A binder for this site on the Pseudomonas polymerase beta nucleotidyltransferase domain-containing protein faced a mixed chemical problem. Helices and loops placed an aromatic ring and small side chains among charged groups, and any polar group stripped of water would need a new partner. Every binding effect described here should be read as a prediction, drawn from structures that were computed rather than measured.

Target sequence: MNIETMAAAVAKWASSEPLIRKAYLFGSRVRGAHKPDSDLDVAVEIFTLQGDSSPFTTWTCEAQRLKASIAGVVPVIIDLDWYGGEVETPRIHQALEQSSVVVYNVENSTSTIPTN

Starting nanobody: QVQLVESGGGLVQAGGSLRLSCAASGFTVSKTFMGWYRQAPGKQRELVAAISPSGRTGYADFVEGRFTISRGNAKNTVYLQMNSLSVEDTAVYYCATTNERSPIHTFDYWGQGTQVTVSS

Folding the sequences together gives this model.
């Protein structure tokens, strides 16, 4: 399965998950330095669930469920990480700046209301 | 003033179990986001488990169903039941909570830690 097909599968998954605001592919598969059986690195920005204080607290409790729901959408192991920005997730931030592709953004995925 | 005191660590053989306790004072555990972290020598501190005010729980992948976070609200205490322990679980375990007034979304208050040592 090529990277474009994997991107489409992850985007479809993200669109079915109300919690996902934005999804990225990154890591060796995006750089082209991967083996055929390398993990697919996926990062997500998420909304904060009602009653939680931040995306961090939402991620801490929802990560296992999200990892289970994305498992098997592609024929390799998916390494799913939360991206909370440079301050909260500096290692993911650096990895995304180095090499990444945005594959889903909730602002672009449904009917768009014109800003004027 | 926020204070967190961990207990229940010790030496255990591989395959064994321990129950950690975190006694809290200065706040109500059922109204805050509580977590357990661990740090092995030479490694970064890592999340083990967390529990939200509503009782939702989250676990790190390496837990693999072996650990359970819970709370005893009458005792203002958070627990970590650890089963099927292996040598890789050897670390200092810390209880932590968030600062509800901070816009920064991290655990700001920490206990002193309790040592867990798993022998083969």
């Amino acid at each position: 399965m090529n990277i474009e097909t994997m991107a489409a599968a992850v985007a479809k998954w993200a669109s079915s998950e109300p919690l996902i605001r934005k999804a990225y592919l990154f890591g060796s598969r995006v750089r082209g330095a991967h083996k055929p059986d390398s993990d697919l690195d996926v990062a997500v920005e998420i909304f904060t669930l009602q009653g939680d204080s931040s995306p961090f607290t939402t991620w801490t409790c929802e990560a296992q469920r999200l990892k289970a729901s994305i498992a098997g959408v592609v024929p390799v192991i998916i390494d799913l990480d939360w991206y909370g920005g440079e301050v909260e997730t500096p290692r993911i931030h650096q990895a995304l700046e180095q090499s990444s592709v945005v594959v889903y953004n909730v602002e672009n995925s449904t009917s768009t209301i014109p800003t004027n | 003033q926020v204070q967190l005191v961990e207990s229940g660590g010790g030496l255990v053989q591989a395959g064994g179990s321990l129950r950690l306790s975190c006694a809290a004072s200065g706040f109500t555990v059922s109204k805050t986001f509580m977590g357990w972290y661990r740090q092995a020598p030479g490694k970064q501190r890592e999340l083990v488990a967390a529990i939200s005010p509503s009782g939702r729980t989250g676990y790190a992948d390496f837990v693999e169903g072996r650990f359970t976070i819970s709370r005893g609200n009458a005792k203002n205490t958070v627990y970590l039941q650890m089963n099927s322990l292996s040598v890789e679980d050897t670390a200092v375990y810390y209880c932590a909570t968030t600062n509800e007034r901070s816009p920064i979304h991290t655990f700001d208050y920490w206990g002193q830690g309790t040592q867990v040592t798993v022998s083969s």

Numbering ran sequentially along each chain, without an antibody scheme. Initially, binder Phe33 in CDR1 lay against target Thr57, Thr60 and Cys61, and framework Leu47 also met Thr60. Binder Arg56 in CDR2 formed salt bridges with target Asp52 and Glu62, as framework Asp61 did with target Lys67. In CDR3, His105 and Phe107 rested on target Ser54 and Phe56, respectively.

## Variant 1: Thr32Arg and Thr106Arg

Thr32Arg in CDR1 and Thr106Arg in CDR3 together improved predicted binding, and both were kept. Binder position 32 had no persistent target contact with either side chain. Binder Thr106 had grazed target Phe56 and Glu88, and arginine also reached Val87. Added positive charge may have suited this acidic site, but neither mutation was tested alone.

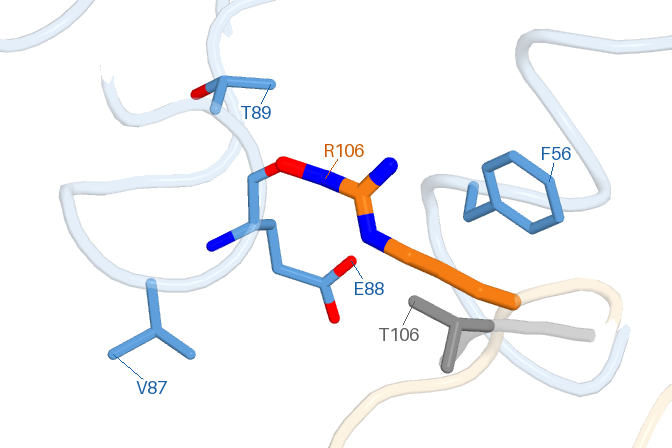
Thr106Arg, with the old side chain gray, the new one orange, and target Phe56, Val87, Glu88 and Thr89 blue. Only one of the repeated predictions is pictured each time, with dashes for its possible hydrogen bonds; the text goes by what most predictions agree on, which may be fewer bonds.

## Variant 2: Arg56His and Thr57Val

The CDR2 pair Arg56His and Thr57Val scored far below the best design so far. Binder Arg56 had bridged target Asp52 and Glu62 while leaning on Cys61, which binder Thr57 only brushed. The variant could not be placed reliably. Histidine, shorter and mostly neutral, probably could not replace those salt bridges, although valine may have contributed.

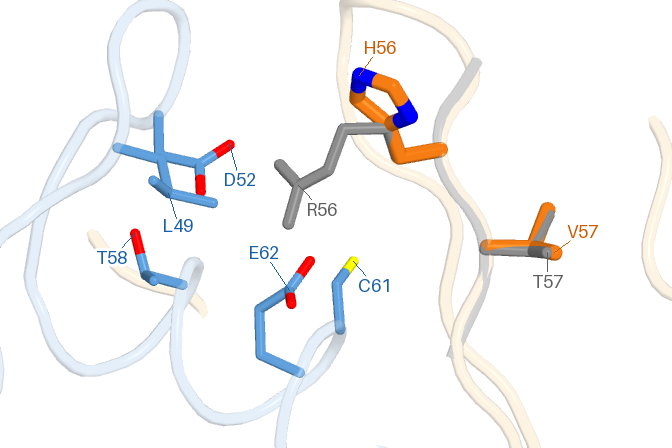
Arg56His and Thr57Val, overlaid on the earlier pose near target Asp52, Cys61 and Glu62.

## Variant 3: Pro53Ala

Pro53Ala in CDR2 was predicted to stabilize the complex and was carried forward. Neither residue contacted the target consistently, and binder Ile104 lost its packing against target Glu88, so the contacts did not explain the gain. Removing proline's backbone constraint may have let the loop settle more comfortably.

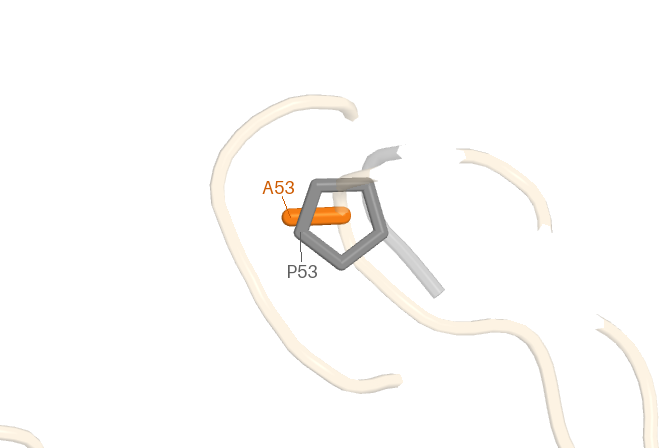
Pro53Ala, with no target residue near enough to draw.

## Variant 4: Gly58Ser

With Gly58Ser in CDR2, the modelled interface deteriorated sharply. Glycine had lightly touched target Thr60 and Cys61, whereas serine pressed against Cys61 and hydrogen-bonded to its backbone. A new hydrogen bond need not be a net gain: here it may have been outweighed by crowding, or by strain in a backbone shape that suited glycine.

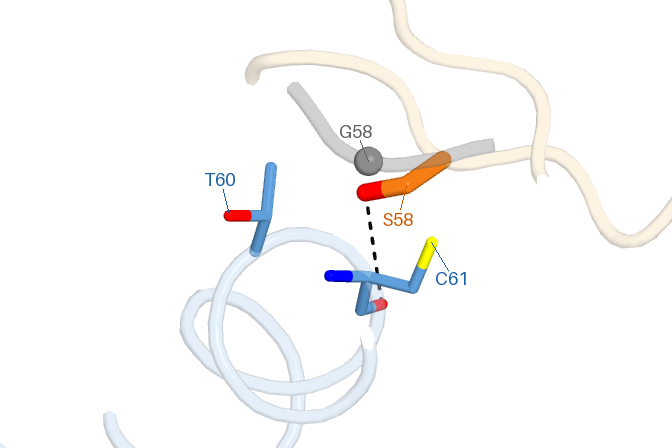
Gly58Ser beside target Thr60 and Cys61.

## Variant 5: His105Asn

His105Asn in CDR3 greatly reduced predicted binding. Histidine had rested on target Ser54 and used its own backbone to hydrogen-bond to target Glu88. Asparagine merely lay against Glu88, and binder Ile104 lost its packing with target Val87. The smaller amide apparently could not hold the loop as the ring had.

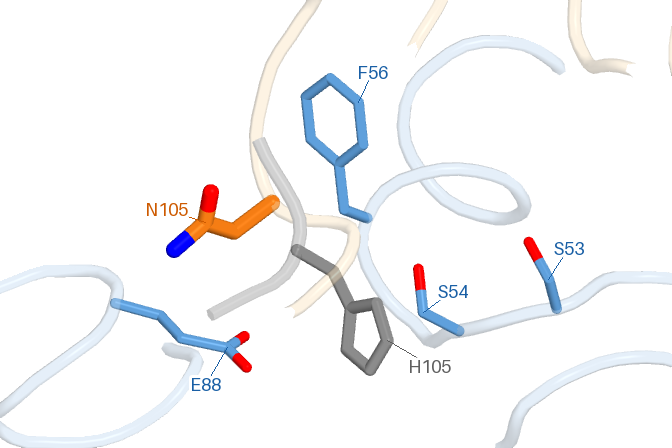
His105Asn among target Ser53, Ser54, Phe56 and Glu88.

## Variant 6: Phe33Trp

The CDR1 variant Phe33Trp was predicted to bind more tightly and became the best design so far. Phenylalanine had by then covered target Phe56, Thr57, Thr60 and Cys61. Tryptophan gave up Cys61, kept the rest and added a hydrogen bond to Thr60. Its indole offered a broad face and an NH donor, a plausible match for a patch bearing both methyl and hydroxyl groups.

The CDR3 contacts changed too. Binder Phe107 no longer rested on target Phe56. Binder His105 lost its packing with target Ser54 and its backbone bond to Glu88, and instead lay against Phe56 and Glu88, with a different hydrogen bond to the latter.

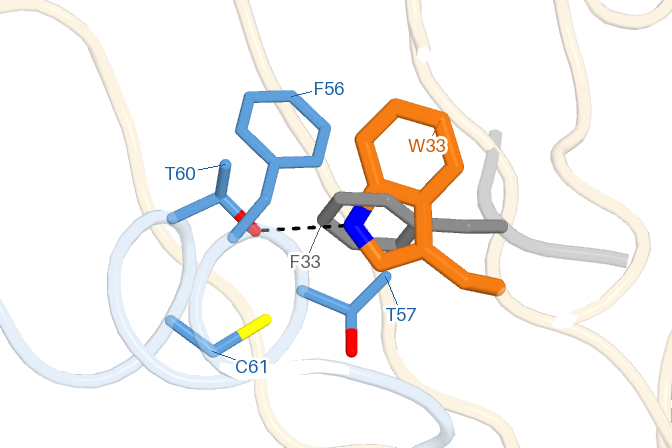
Phe33Trp with target Phe56, Thr57, Thr60 and Cys61.

## Variant 7: Gly58Ser and Ser102Arg

Combining Gly58Ser with Ser102Arg in CDR3 was predicted to destabilize the complex severely. Binder Gly58 had skimmed target Thr60, Cys61 and Gln64, while Ser102 had no lasting contact. No dependable binding arrangement emerged. The earlier result for Gly58Ser made it the likelier cause, without clearing the arginine.

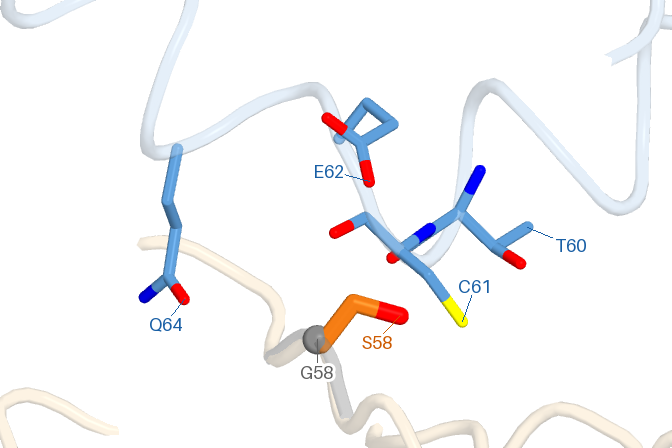
Gly58Ser, overlaid on the earlier pose near target Thr60, Cys61, Glu62 and Gln64.

## Variant 8: Arg101Asn and His105Tyr

Arg101Asn and His105Tyr, both in CDR3, left predicted binding much reduced. Binder Arg101 had no regular partner, but His105 had engaged target Phe56 and Glu88. The variant's placement was uncertain, so its contacts could not be read. Tyrosine preserved aromatic character, yet its greater length may have spoiled the hydrogen-bond geometry at Glu88.

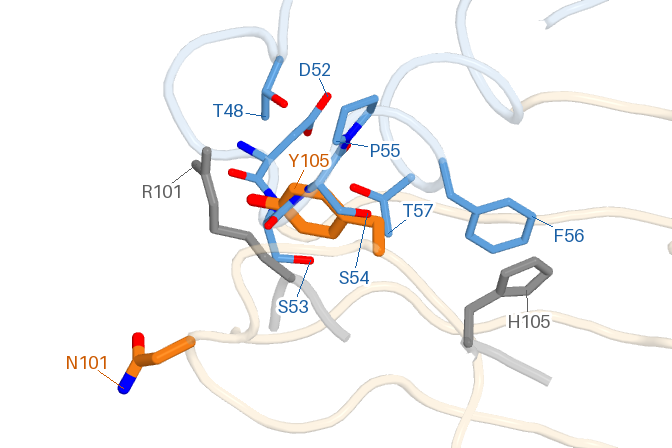
His105Tyr and Arg101Asn, overlaid on the earlier pose near target Asp52, Ser54 and Phe56.

## Variant 9: Trp33Gln and Thr57Ile

The variant carrying Trp33Gln in CDR1 and Thr57Ile in CDR2 scored far below the best design so far, and its position on the target was unresolved. Glutamine could still donate a hydrogen bond, but lacked the ring that had covered target Phe56, Thr57 and Thr60. That loss probably mattered more than replacing binder Thr57, which had only grazed target Cys61, though the effects were not separated.

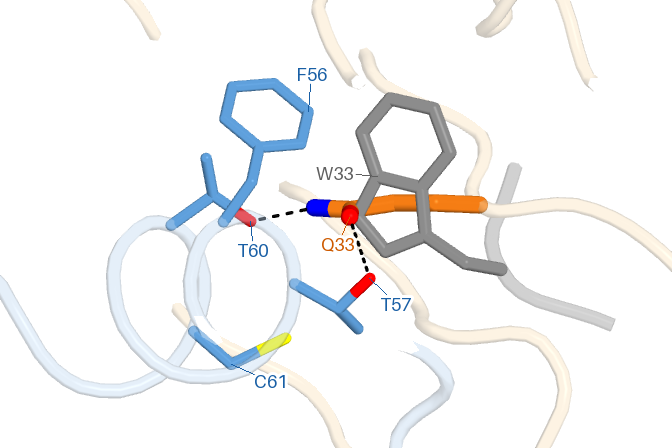
Trp33Gln with target Phe56, Thr57, Thr60 and Cys61.

## Variant 10: Arg101Ser

After Arg101Ser in CDR3, predicted binding was essentially unchanged, and arginine was retained. Neither side chain held a steady contact with the target. This tolerance suggested that His105Tyr had been the more damaging part of variant 8, although serine and asparagine need not behave alike.

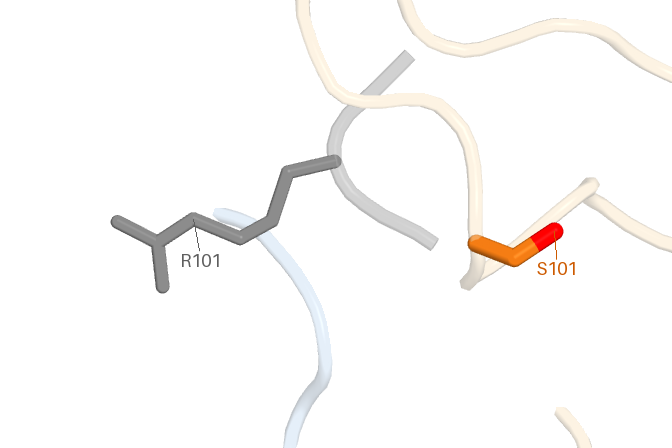
Arg101Ser, with the old binder overlaid on the new pose and no target residue near enough to draw.

## Variant 11: Pro103Arg

Pro103Arg in CDR3 scored about level with the best design so far and was not adopted. Proline and arginine each made only glancing contact with target Glu88. No salt bridge appeared, a reminder that opposite charges near one another can remain solvated instead of pairing.

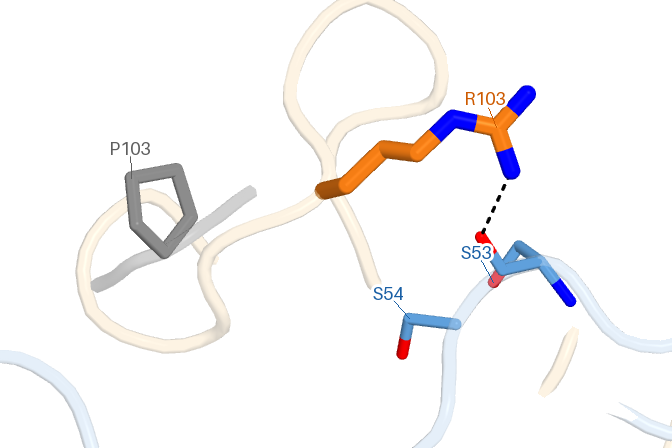
Pro103Arg near target Ser53 and Ser54, with the old binder overlaid on the new pose.

## Variant 12: Ile51Tyr

The CDR2 variant Ile51Tyr was predicted to bind more weakly. Isoleucine's faint contact with target Cys61 disappeared, while binder His105 regained a backbone hydrogen bond to target Glu88. These changes did not readily explain the decline. The bulkier ring may have disturbed the nanobody's own packing beneath the loop.

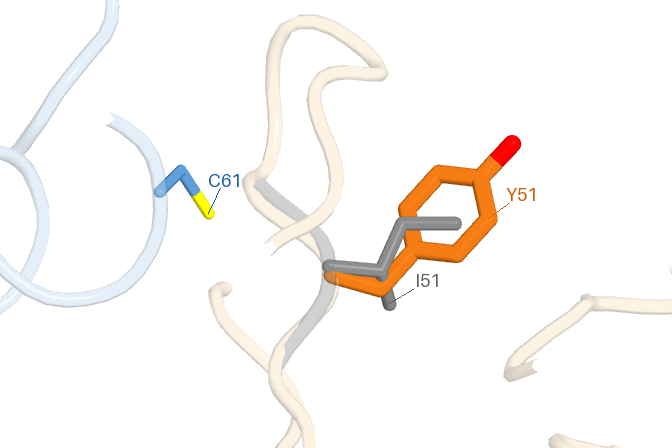
Ile51Tyr near target Cys61.

## Variant 13: Ser52Ile and Glu100Thr

When Ser52Ile in CDR2 was paired with Glu100Thr in CDR3, the modelled interface deteriorated greatly. Binder Ser52 had brushed target Asp52 and Cys61, and binder Glu100 had brushed target Ser53. The variant gave no trustworthy complex. A branched hydrocarbon might have crowded the target's aspartate, but either mutation could have been responsible.

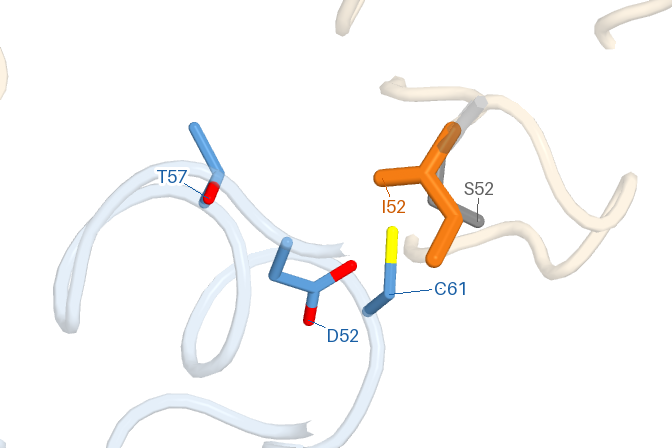
Ser52Ile, overlaid on the earlier pose near target Asp52, Thr57 and Cys61.

## Variant 14: Gly58Ser

Gly58Ser, now tested alone in the design containing Trp33, again reduced predicted binding steeply. In place of glycine's light contacts, serine hydrogen-bonded to the backbone of target Thr60 and leaned on Cys61. Binder Ala50 and Ser52 gained packing against those same residues, respectively, but the salt bridge from binder Asp61 to target Lys67 was lost. Taken with variant 4, this suggested that even a small side chain here disturbed the fit.

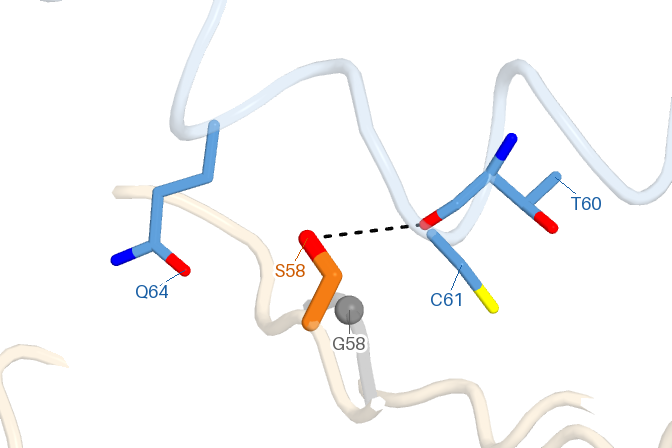
Gly58Ser beside target Thr60, Cys61 and Gln64.

## Variant 15: Ser52Glu and Glu100Leu

Ser52Glu and Glu100Leu were jointly predicted to destabilize the complex strongly. The original residues had lightly met target Asp52, Cys61 and Ser53, and their replacements could not be located with confidence. Glutamate might have repelled target Asp52, but limited room at binder position 52 would fit variant 13 as well. So would a need for binder Glu100, which both variants removed.

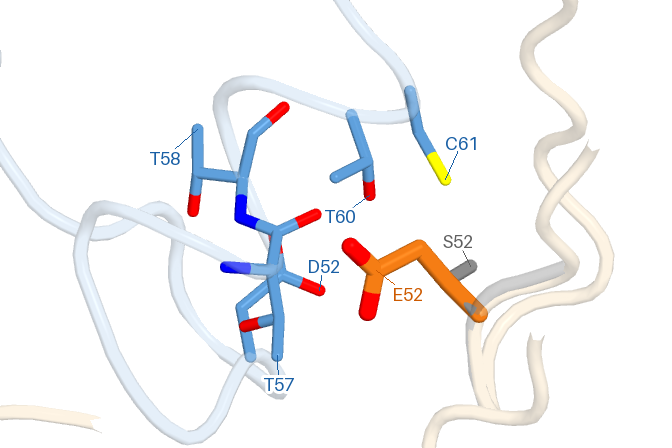
Ser52Glu, overlaid on the earlier pose near target Asp52, Thr57, Thr60 and Cys61.

## Variant 16: Arg56Trp

With Arg56Trp alone in CDR2, the nanobody was predicted to bind far more weakly and had no reliable orientation on the target. Tryptophan offered ample surface, but no positive charge for target Asp52 and Glu62. This isolated the importance of binder Arg56 and, in keeping with variant 2, pointed to its charge and flexible reach.

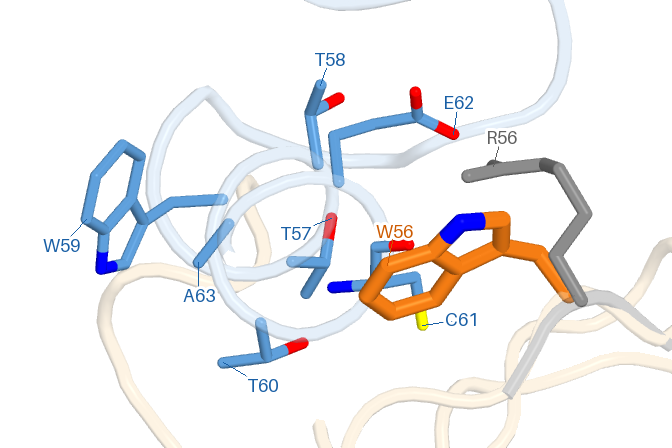
Arg56Trp, overlaid on the earlier pose near target Thr57, Cys61 and Glu62.

## Variant 17: Thr57Tyr and His105Ser

Thr57Tyr in CDR2 with His105Ser in CDR3 scored far below the best design so far, and the nanobody shifted on the target. Tyrosine, like threonine, only skimmed target Cys61. Serine kept a faint contact with target Glu88 but lost histidine's hydrogen bond and its packing against Phe56 and Glu88. That loss was the more evident explanation, though tyrosine may have shared the responsibility.

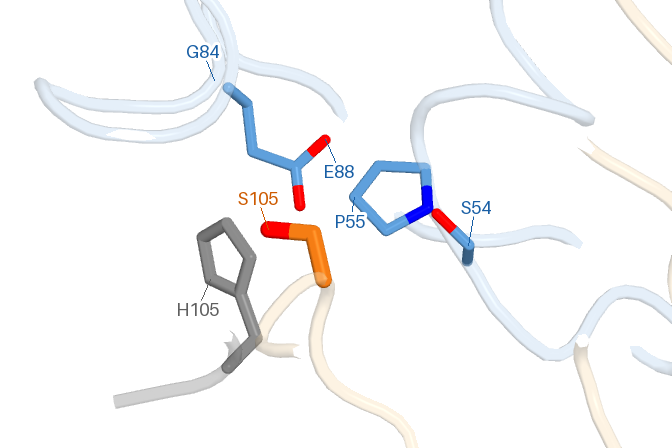
His105Ser near target Ser54, Pro55, Gly84 and Glu88, with the old binder overlaid on the new pose.

## What the target wanted from a binder

The best design overall was variant 6, which carried Thr32Arg, Phe33Trp, Pro53Ala and Thr106Arg. It scored far above the starting nanobody, and its interface was modelled with confidence.

Final sequence: QVQLVESGGGLVQAGGSLRLSCAASGFTVSKRWMGWYRQAPGKQRELVAAISASGRTGYADFVEGRFTISRGNAKNTVYLQMNSLSVEDTAVYYCATTNERSPIHRFDYWGQGTQVTVSS

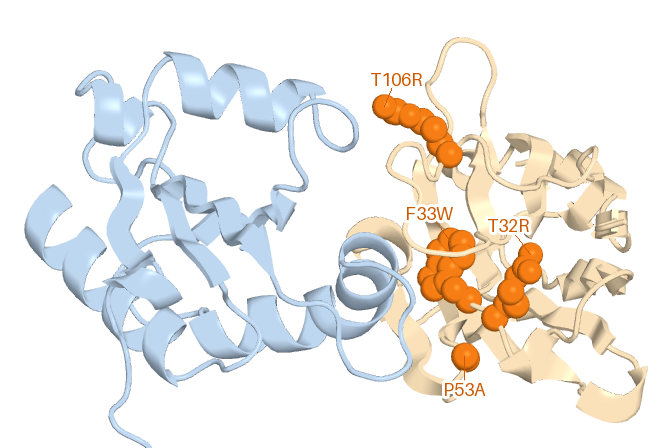
The whole final complex, with the target pale blue, the binder pale orange and the side chains that differ from the start as orange spheres.

The predictions favored a broad aromatic residue with a hydrogen-bond donor at binder position 33, where tryptophan covered target Phe56, Thr57 and Thr60. They favored a long, positive arginine at binder position 56 for target Asp52 and Glu62, and histidine at 105 for target Phe56 and Glu88. Around these, binder Leu47 met target Thr60, binder Tyr59 lay against target Gln64, and binder Asp61 paired with target Lys67, although none of those supporting positions was varied. Binder Arg106 hydrogen-bonded to the backbone of target Val87.

Elsewhere in the binder, the models preferred glycine at 58, alanine over proline at 53, isoleucine over tyrosine at 51 and, less certainly, a small residue at 52. Positions 101 and 103 each tolerated a substitution without benefit. The changes to avoid, by these predictions, were removing the charge at 56, replacing His105, giving up the ring at 33 and adding a side chain at 58, even one that offered a new hydrogen bond.